The target is an antibiotic biosynthesis monooxygenase from Spongiactinospora: MVTGRIRVLLWYRVPPEAEATLTSGYHAIAEAIAGTPGLLSTELWSYPGDPGAFAVTSEWASREEFERWERSPGHRPATAPLRPYYDPERSVEVIEIASASAGGPAARARTTAG

Our starting binder is a nanobody, numbered sequentially along its chain: EVQLVESGGRLVRTGGSLRLSCAASGFTSRNYAMGWFRQAPGKEREVVAAIRLSDGRTWHADFVKGRFTISRDNAKNTVYLQMNSLKPEDTAVYYCAADLFSFSLDDYEYWGQGTQVTVSS

This is the structural model for those sequences.
């Protein structure tokens, strides 16, 4: 393991009328777990080719830190807002980040010369 | 619907071994965690061991570490508890439980009927 970091993906299926509820639930979760030892980031992913599909992702400095939080008494309450929307057809994915590289200085492509 | 059926509980002597089985049906996902809990007369139910079915990660309570091992056979949707070096304090009804995405150690949604383990002096 080169980095020790992991990324966890948890998939959701929502009807169109519940998308705002999902987004609000994601922000509630992100707020509740902010500052957890080892948590590096969270994101909410949408899938344009499948509008009802969403993923909540998190990146952790180590698998041990993620698993400690996952076993903690705070885990179930923190994730409760989205539990009704879990996609039963998708597995939770725990992905080890084998290698990573920085993208370099934040530059934006120039669109045209005037 | 999720159904859990335990088997294997019986009377054994102190120092003996026993394997409990829990057959699961009705899972629509590999994201369930399964666990073994036990409850002795007059005591609160306590978690013994748990396993996350998606990747096989396990957890064992300190009071059973080195003596009990949780394992799985995903092909049969069955979880086991291998119990070695049994003590009279291990006497209890053992319950299999399952919950979606909850590798927590306190509350599970689905429960089996329980199987009695009795360890004689």
């Amino acid at each position: 393991m080169v980095t020790g970091r992991i990324r966890v993906l948890l998939w959701y299926r929502v009807p169109p009328e519940a998308e705002a509820t999902l987004t609000s639930g994601y922000h509630a979760i992100a707020e509740a777990i902010a500052g957890t030892p080892g948590l590096l980031s969270t994101e909410l992913w949408s899938y344009p080719g499948d509008p009802g599909a969403f993923a909540v992702t998190s990146e952790w400095a180590s698998r041990e830190e993620f698993e400690r939080w996952e076993r903690s008494p705070g885990h179930r309450p923190a994730t409760a807002p989205l539990r009704p929307y879990y996609d039963p057809e998708r597995s939770v994915e725990v992905i080890e980040i084998a290698s990573a590289s920085a993208g370099g200085p934040a530059a934006r492509a120039r669109t045209t010369a005037g | 619907e999720v159904q859990l059926v335990e088997s294997g509980g019986r009377l054994v002597r102190t120092g003996g071994s026993l394997r409990l089985s829990c057959a699961a049906s009705g899972f629509t996902s590999r994201n369930y965690a399964m666990g073994w809990f036990r409850q002795a007369p007059g005591k609160e139910r306590e978690v013994v061991a748990a396993i996350r079915l998606s990747d096989g990660r396990t957890w064992h309570a300190d009071f059973v570490k080195g003596r009990f091992t949780i394992s799985r056979d995903n092909a049969k949707n069955t979880v086991y508890l291998q119990m070695n070096s049994l003590k009279p304090e291990d006497t209890a009804v053992y319950y299999c439980a399952a919950d979606l995405f909850s590798f927590s150690l306190d509350d599970y949604e689905y429960w089996g009927q329980g199987t009695q383990v009795t360890v004689s002096s």

Every structure and outcome here is a prediction, untested by experiment.

We begin with W59N+S104N, which places asparagines in the binder's CDR2 and CDR3 loops. The starting design has no reliable pose, so we cannot say what the old residues touch. The pair is predicted to weaken binding. The variant has no dependable pose to explain why, and we keep the start as the parent sequence, the design on which each step builds.

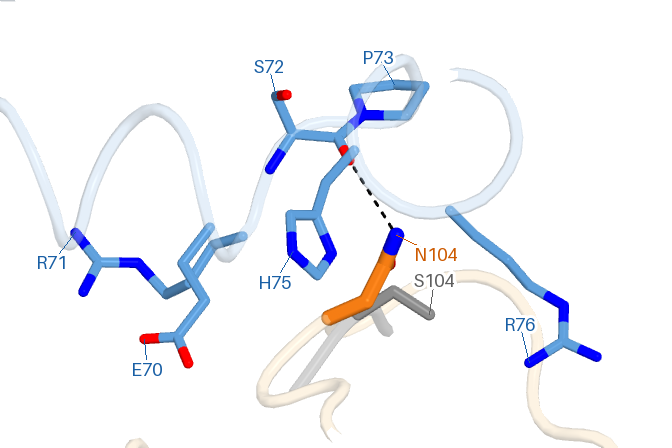
Binder substitution S104N is shown near target E70, R71, H75 and R76, with the old side chain gray, the new one orange and target residues blue. In every panel, a dashed line is a polar contact in that particular model; the description keeps to bonds found in a majority of the models.

Next, R57S+L100I removes a positive charge from CDR2 and moves the branch point of a hydrophobic side chain in CDR3, both without known partners. By the score, essentially nothing changes. The binder's placement remains uncertain, and neither substitution is kept.

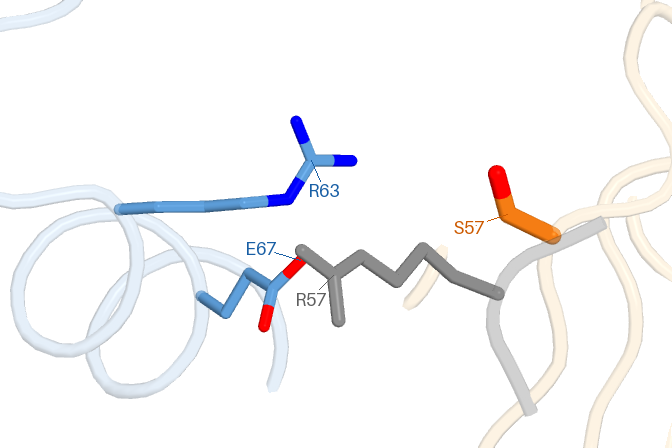
Binder substitution R57S is shown with target R63 and E67.

N31D+S104N adds a negative charge to CDR1 and enlarges the CDR3 serine, again with no old contacts to consult. This variant is inferior by the score. Without a trustworthy pose we have no structural explanation, and the parent sequence stands.

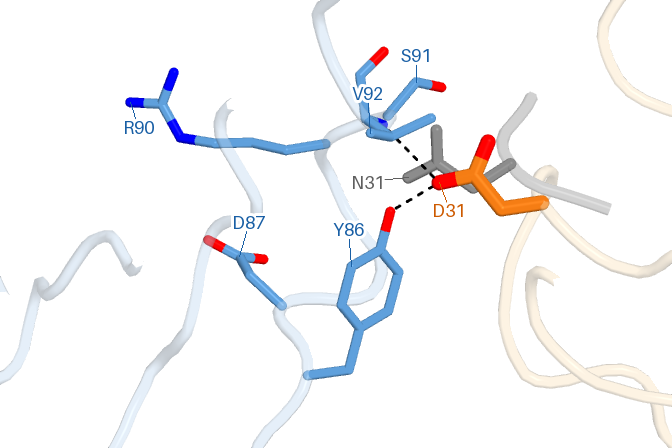
Binder substitution N31D appears beside target Y86, D87, R90, S91 and V92.

With S102M+F103M, flexible methionines replace a serine and a phenylalanine in CDR3 whose partners are unknown. The predicted effect is neutral, so the pair is not carried forward. Yet a credible pose appears: binder M102 rests against target E70 and V92, and the backbone of M103 hydrogen-bonds to E70. Those contacts alone evidently bring no advantage.

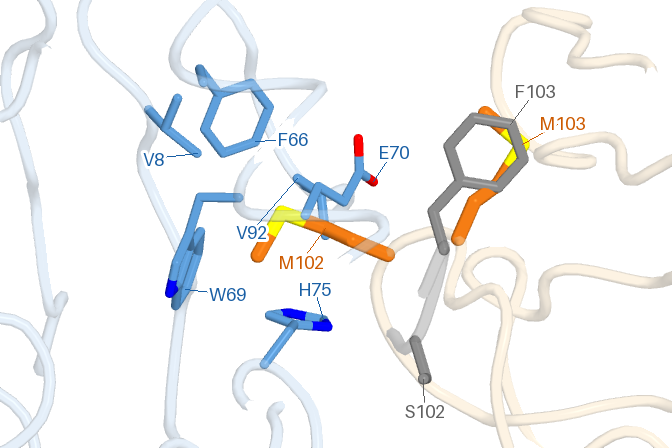
S102M+F103M is shown near target F66, E70, H75 and V92, with the old binder laid onto the new pose.

S29L+D99Y exchanges a CDR1 serine and a CDR3 aspartate, neither yet located on the target, for bulkier side chains. The step is predicted to be harmful and is dropped. The variant cannot be placed with confidence either, which leaves the cause open.

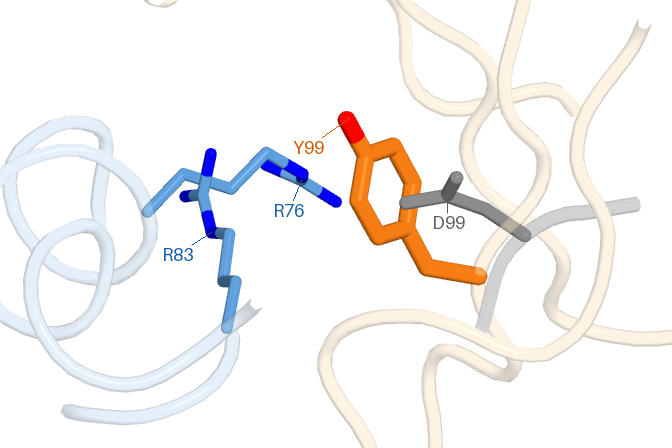
Binder substitution D99Y is drawn with target R76 and R83.

Now take S102F+F103M, which puts an aromatic ring at binder position 102 and methionine at 103, where the old residues have no established contacts. This is predicted to strengthen binding and becomes the parent sequence. Binder F102 nestles among target L10, F66, E70, H75 and V92, while M103 lies against E70 and hydrogen-bonds to it through the backbone. The double-methionine variant differs only at 102, so the advantage over it belongs to phenylalanine. Its broad, rigid ring probably fills this largely hydrophobic patch more completely.

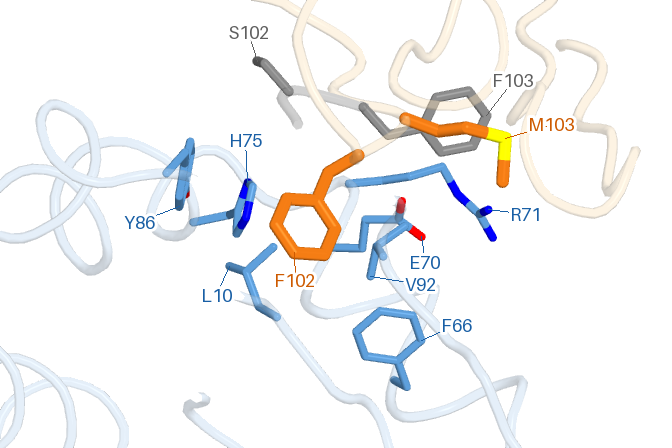
Binder substitutions S102F+F103M are shown among target L10, F66, E70, H75 and V92.

F101A+F102P replaces that ring and its CDR3 neighbor F101, which contacts target L10, Y86, S91 and V92. The substitutions are predicted to be damaging, and we discard them. The defined pose disappears, plausibly because small side chains leave the hydrophobic patch uncovered, and proline may also distort the loop.

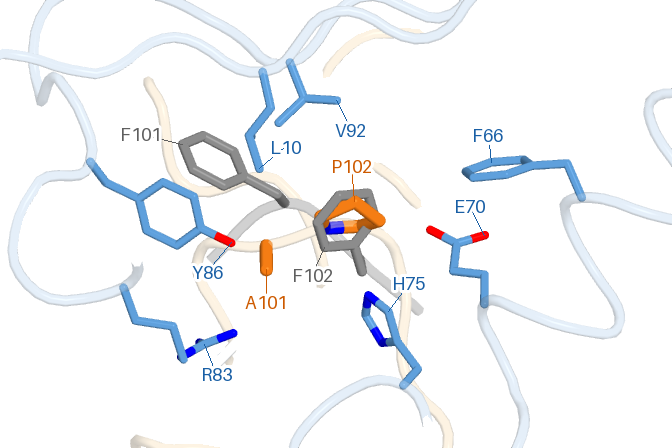
Binder substitutions F101A+F102P appear with target L10, F66, H75, Y86 and V92.

In R52N+S104D, the outgoing CDR2 arginine forms salt bridges with target E67 and E70, though it sits near the positive R63. Binder S104 only grazes target E70 and R76. The result is inferior by the score and is set aside. No clear pose remains. Losing the salt bridges is a likely cause, but a new acid near E70 could contribute.

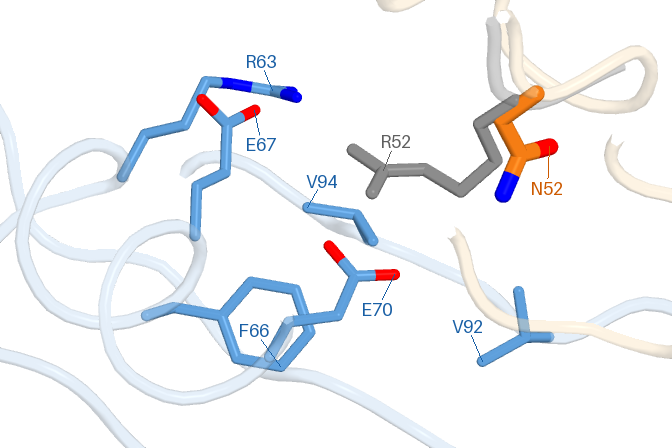
Binder substitution R52N is shown beside target R63, E67 and E70.

R57S+D107K changes two charged residues. Binder R57 in CDR2 pairs with target E67 but presses against the like-charged R63, while D107 in CDR3 makes a salt bridge with target R76. The step is predicted to be advantageous and gives us a new parent sequence. S57 now hydrogen-bonds to R63, K107 lies along R76, and binder S54 gains a hydrogen bond to the backbone of target V92. Relief of repulsion near R63 may outweigh the lost salt bridges. Still, neither substitution is isolated, and R57S brought no gain earlier alongside L100I.

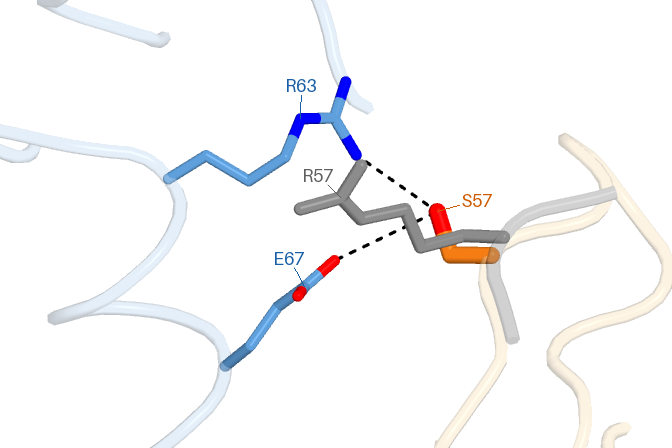
Target R63 and E67 are drawn around binder substitution R57S.

S57R+D99Q restores the arginine in place of the serine bonded to target R63, and neutralizes binder D99, which forms salt bridges with target R76 and R83. Binding is predicted to weaken sharply, so the parent sequence stays. The pose is no longer reliable. Renewed repulsion at one site and lost charge pairing at another could both be responsible.

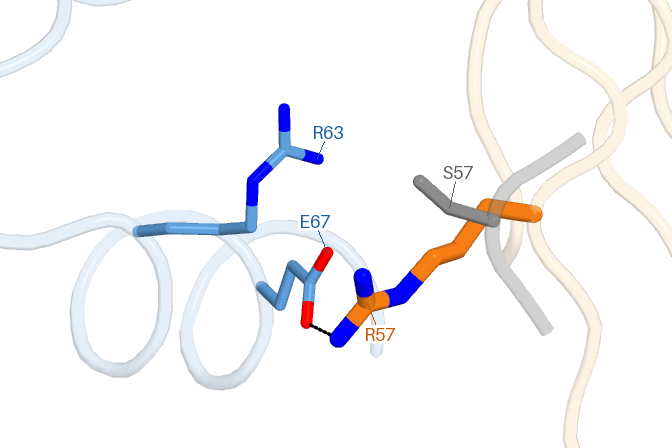
Binder substitution S57R appears with target R63 and E67.

Consider N31Y+S54L. Both old residues hydrogen-bond to the target's backbone, N31 from CDR1 to P88 and S54 from CDR2 to V92. By the score this variant is far inferior, and we leave it behind. It has no convincing pose; perhaps the larger side chains crowd places where the binder closely approaches the target's main chain.

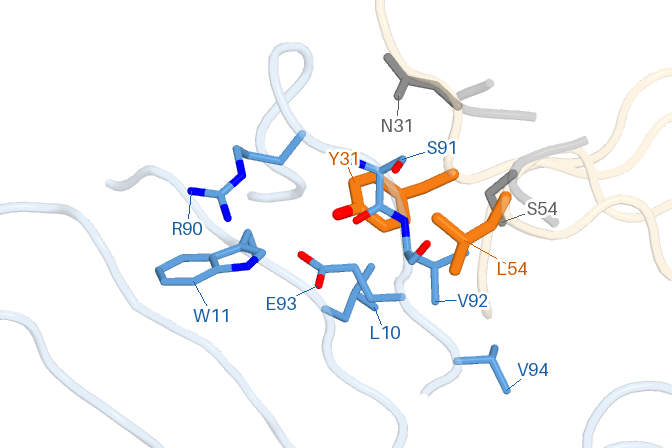
N31Y+S54L is laid onto the parent sequence's pose, near target R90, S91, V92 and V94.

R30Y+W59E alters a CDR1 arginine that just brushes target S91 and a CDR2 tryptophan that leans on target R71. The pair is predicted to be very harmful and is not retained. The binder's position becomes uncertain. Glutamate might seem a natural partner for R71, but it lacks tryptophan's flat packing surface, and the tyrosine may carry its own cost.

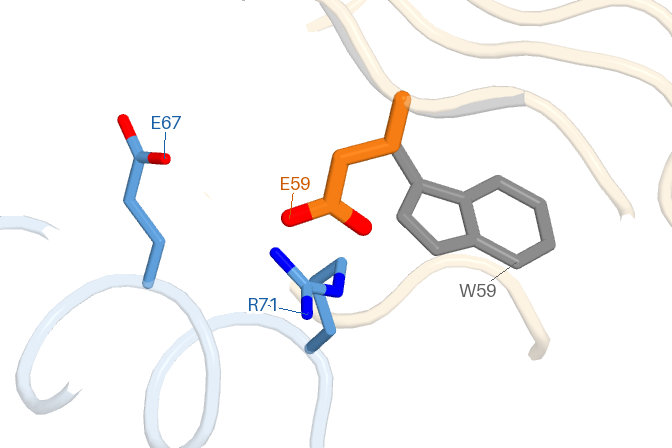
Binder substitution W59E is overlaid on the parent sequence's pose, beside target E67 and R71.

Within CDR3, D99W+L100V replaces the aspartate paired with target R76 and R83 and shortens the leucine resting on target Y86. We see a large predicted weakening of binding and keep the parent sequence. No settled pose emerges. Tryptophan cannot balance the arginines' charge, and valine may fall short of Y86.

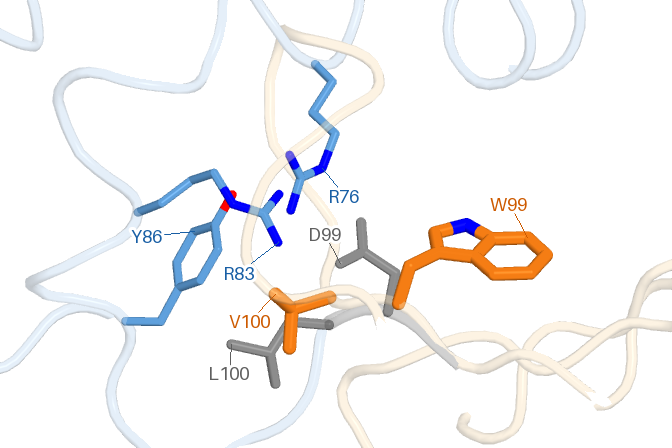
D99W+L100V is laid onto the parent sequence's pose, with target R76, R83 and Y86.

S57R+D99Y revisits the binder serine bonded to target R63 and the aspartate bridging R76 and R83. The prediction is that this is severely damaging, and it is rejected. Again the pose is unresolved. Every variant lacking D99 has fared worse, which suggests that its charge matters, although each carries a second substitution.

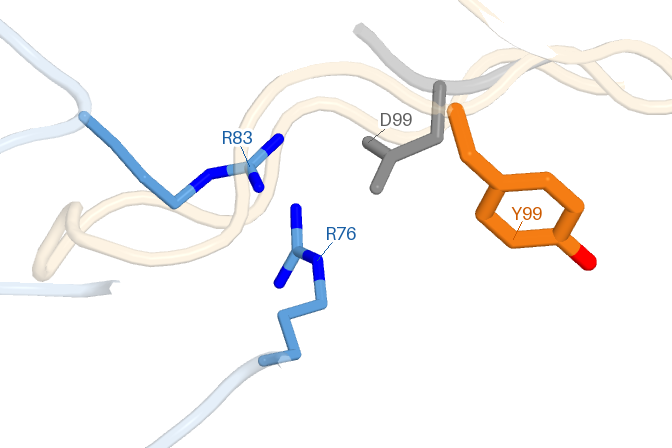
Binder substitution D99Y is superimposed on the parent sequence's pose, near target R76 and R83.

R30Y+E109Q involves only glancing contacts, binder R30 with target S91, and E109 in CDR3 with target R76 and R83. The variant proves far inferior by the score and goes no further. It loses the defined pose, which such light contacts do not readily explain. Both R30Y variants do badly, but less negative charge near the target's arginines could also matter.

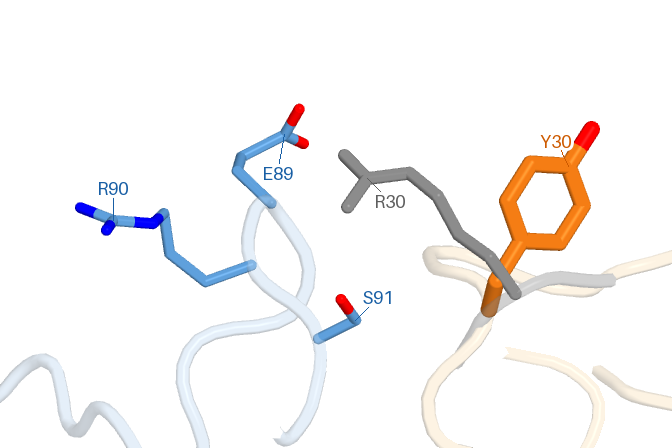
Binder substitution R30Y is placed on the parent sequence's pose, beside target E89, R90 and S91.

N31L+M103F replaces the asparagine bonded to the backbone of target P88 and the methionine that holds target E70 through packing and a backbone hydrogen bond. It is predicted to weaken binding greatly, leaving the parent sequence unchanged. The binder shifts: L31 finds no stable partner, and F103 lies against target E70 and R71 without the hydrogen bond. Binder Y32 gains contacts with target E70 and V92, and F102 with R83. Meanwhile binder S54, L100 and F101 lose their respective contacts with V92, Y86 and L10. The new arrangement apparently fails to repay those losses.

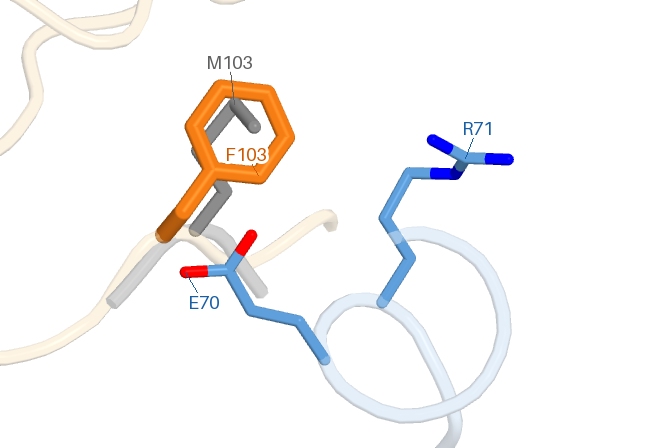
Binder substitution M103F is shown with target E70 and R71.

S29F+N31L makes CDR1 more hydrophobic, at a serine with no persistent target contact and the asparagine bonded to target P88. The pair is predicted to be helpful, and we adopt it. Binder L31 packs along target E89, R90 and S91, although S54 loses its bond to V92. F29 has no lasting partner, so contacts cannot explain any part it plays. Leucine's packing may supply the gain, and its acceptance here casts suspicion on M103F in the previous step, without isolating either effect.

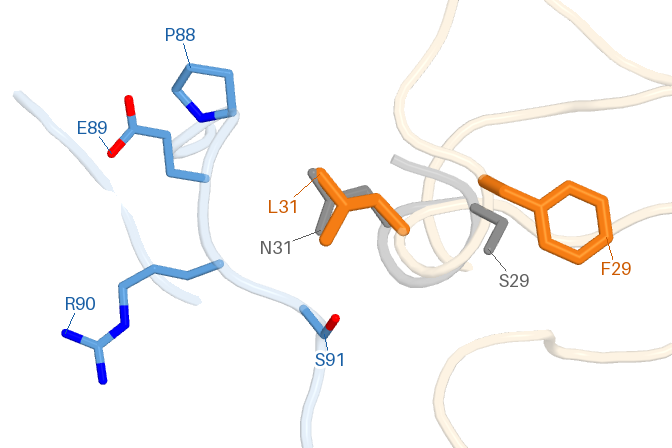
Binder substitutions S29F+N31L are drawn with target P88, E89, R90 and S91.

The best design overall therefore carries S29F+N31L+R57S+S102F+F103M+D107K. It is far superior to the start by the score, and its interface is predicted with moderate confidence.

Its sequence is: EVQLVESGGRLVRTGGSLRLSCAASGFTFRLYAMGWFRQAPGKEREVVAAIRLSDGSTWHADFVKGRFTISRDNAKNTVYLQMNSLKPEDTAVYYCAADLFFMSLDKYEYWGQGTQVTVSS

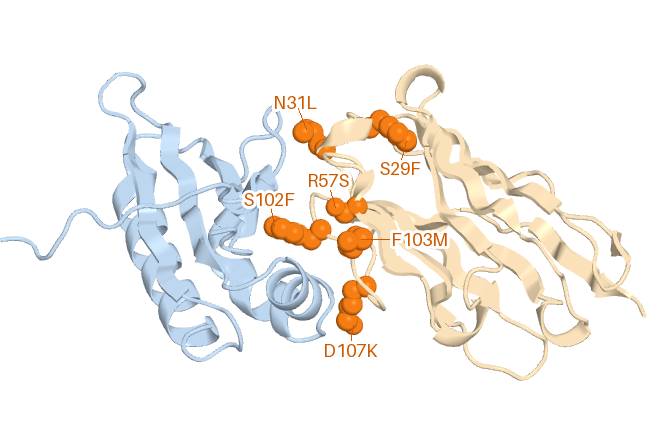
The whole final complex is shown with the target pale blue, the binder pale orange and side chains that differ from the start as orange spheres.

So what does this target want from a binder? The predictions favor an aromatic center in CDR3, with F101 and F102 covering the patch around target L10, F66, Y86 and V92. The clearest evidence is at 102, where phenylalanine outperforms methionine. Aliphatic side chains flank this center: binder L100 on target Y86, M103 on E70 and L105 on R71. In CDR1, leucine suits position 31, against the target loop from E89 to S91, while binder R30 hydrogen-bonds to S91 in the final model.

Around that packing, the predictions favor polar residues matched to their whole neighborhood. Binder D99 supplies an acid for target R76 and R83, and binder R52 a base for E67 and E70. Target R63 is met by the acidic D55 and the small, neutral S57. The target's arginines also offer packing surfaces, R71 for binder W59 and R76 for K107, so a salt bridge is not always needed.

The predictions argue against stripping the central rings, neutralizing binder positions 52 or 99, returning arginine to 57, or placing tyrosine at 30 or 31, glutamate at 59 or phenylalanine at 103. Variants that replace S104 with asparagine or aspartate also fare worse. All of these warnings come from paired substitutions, so each remains an inference about the individual residue.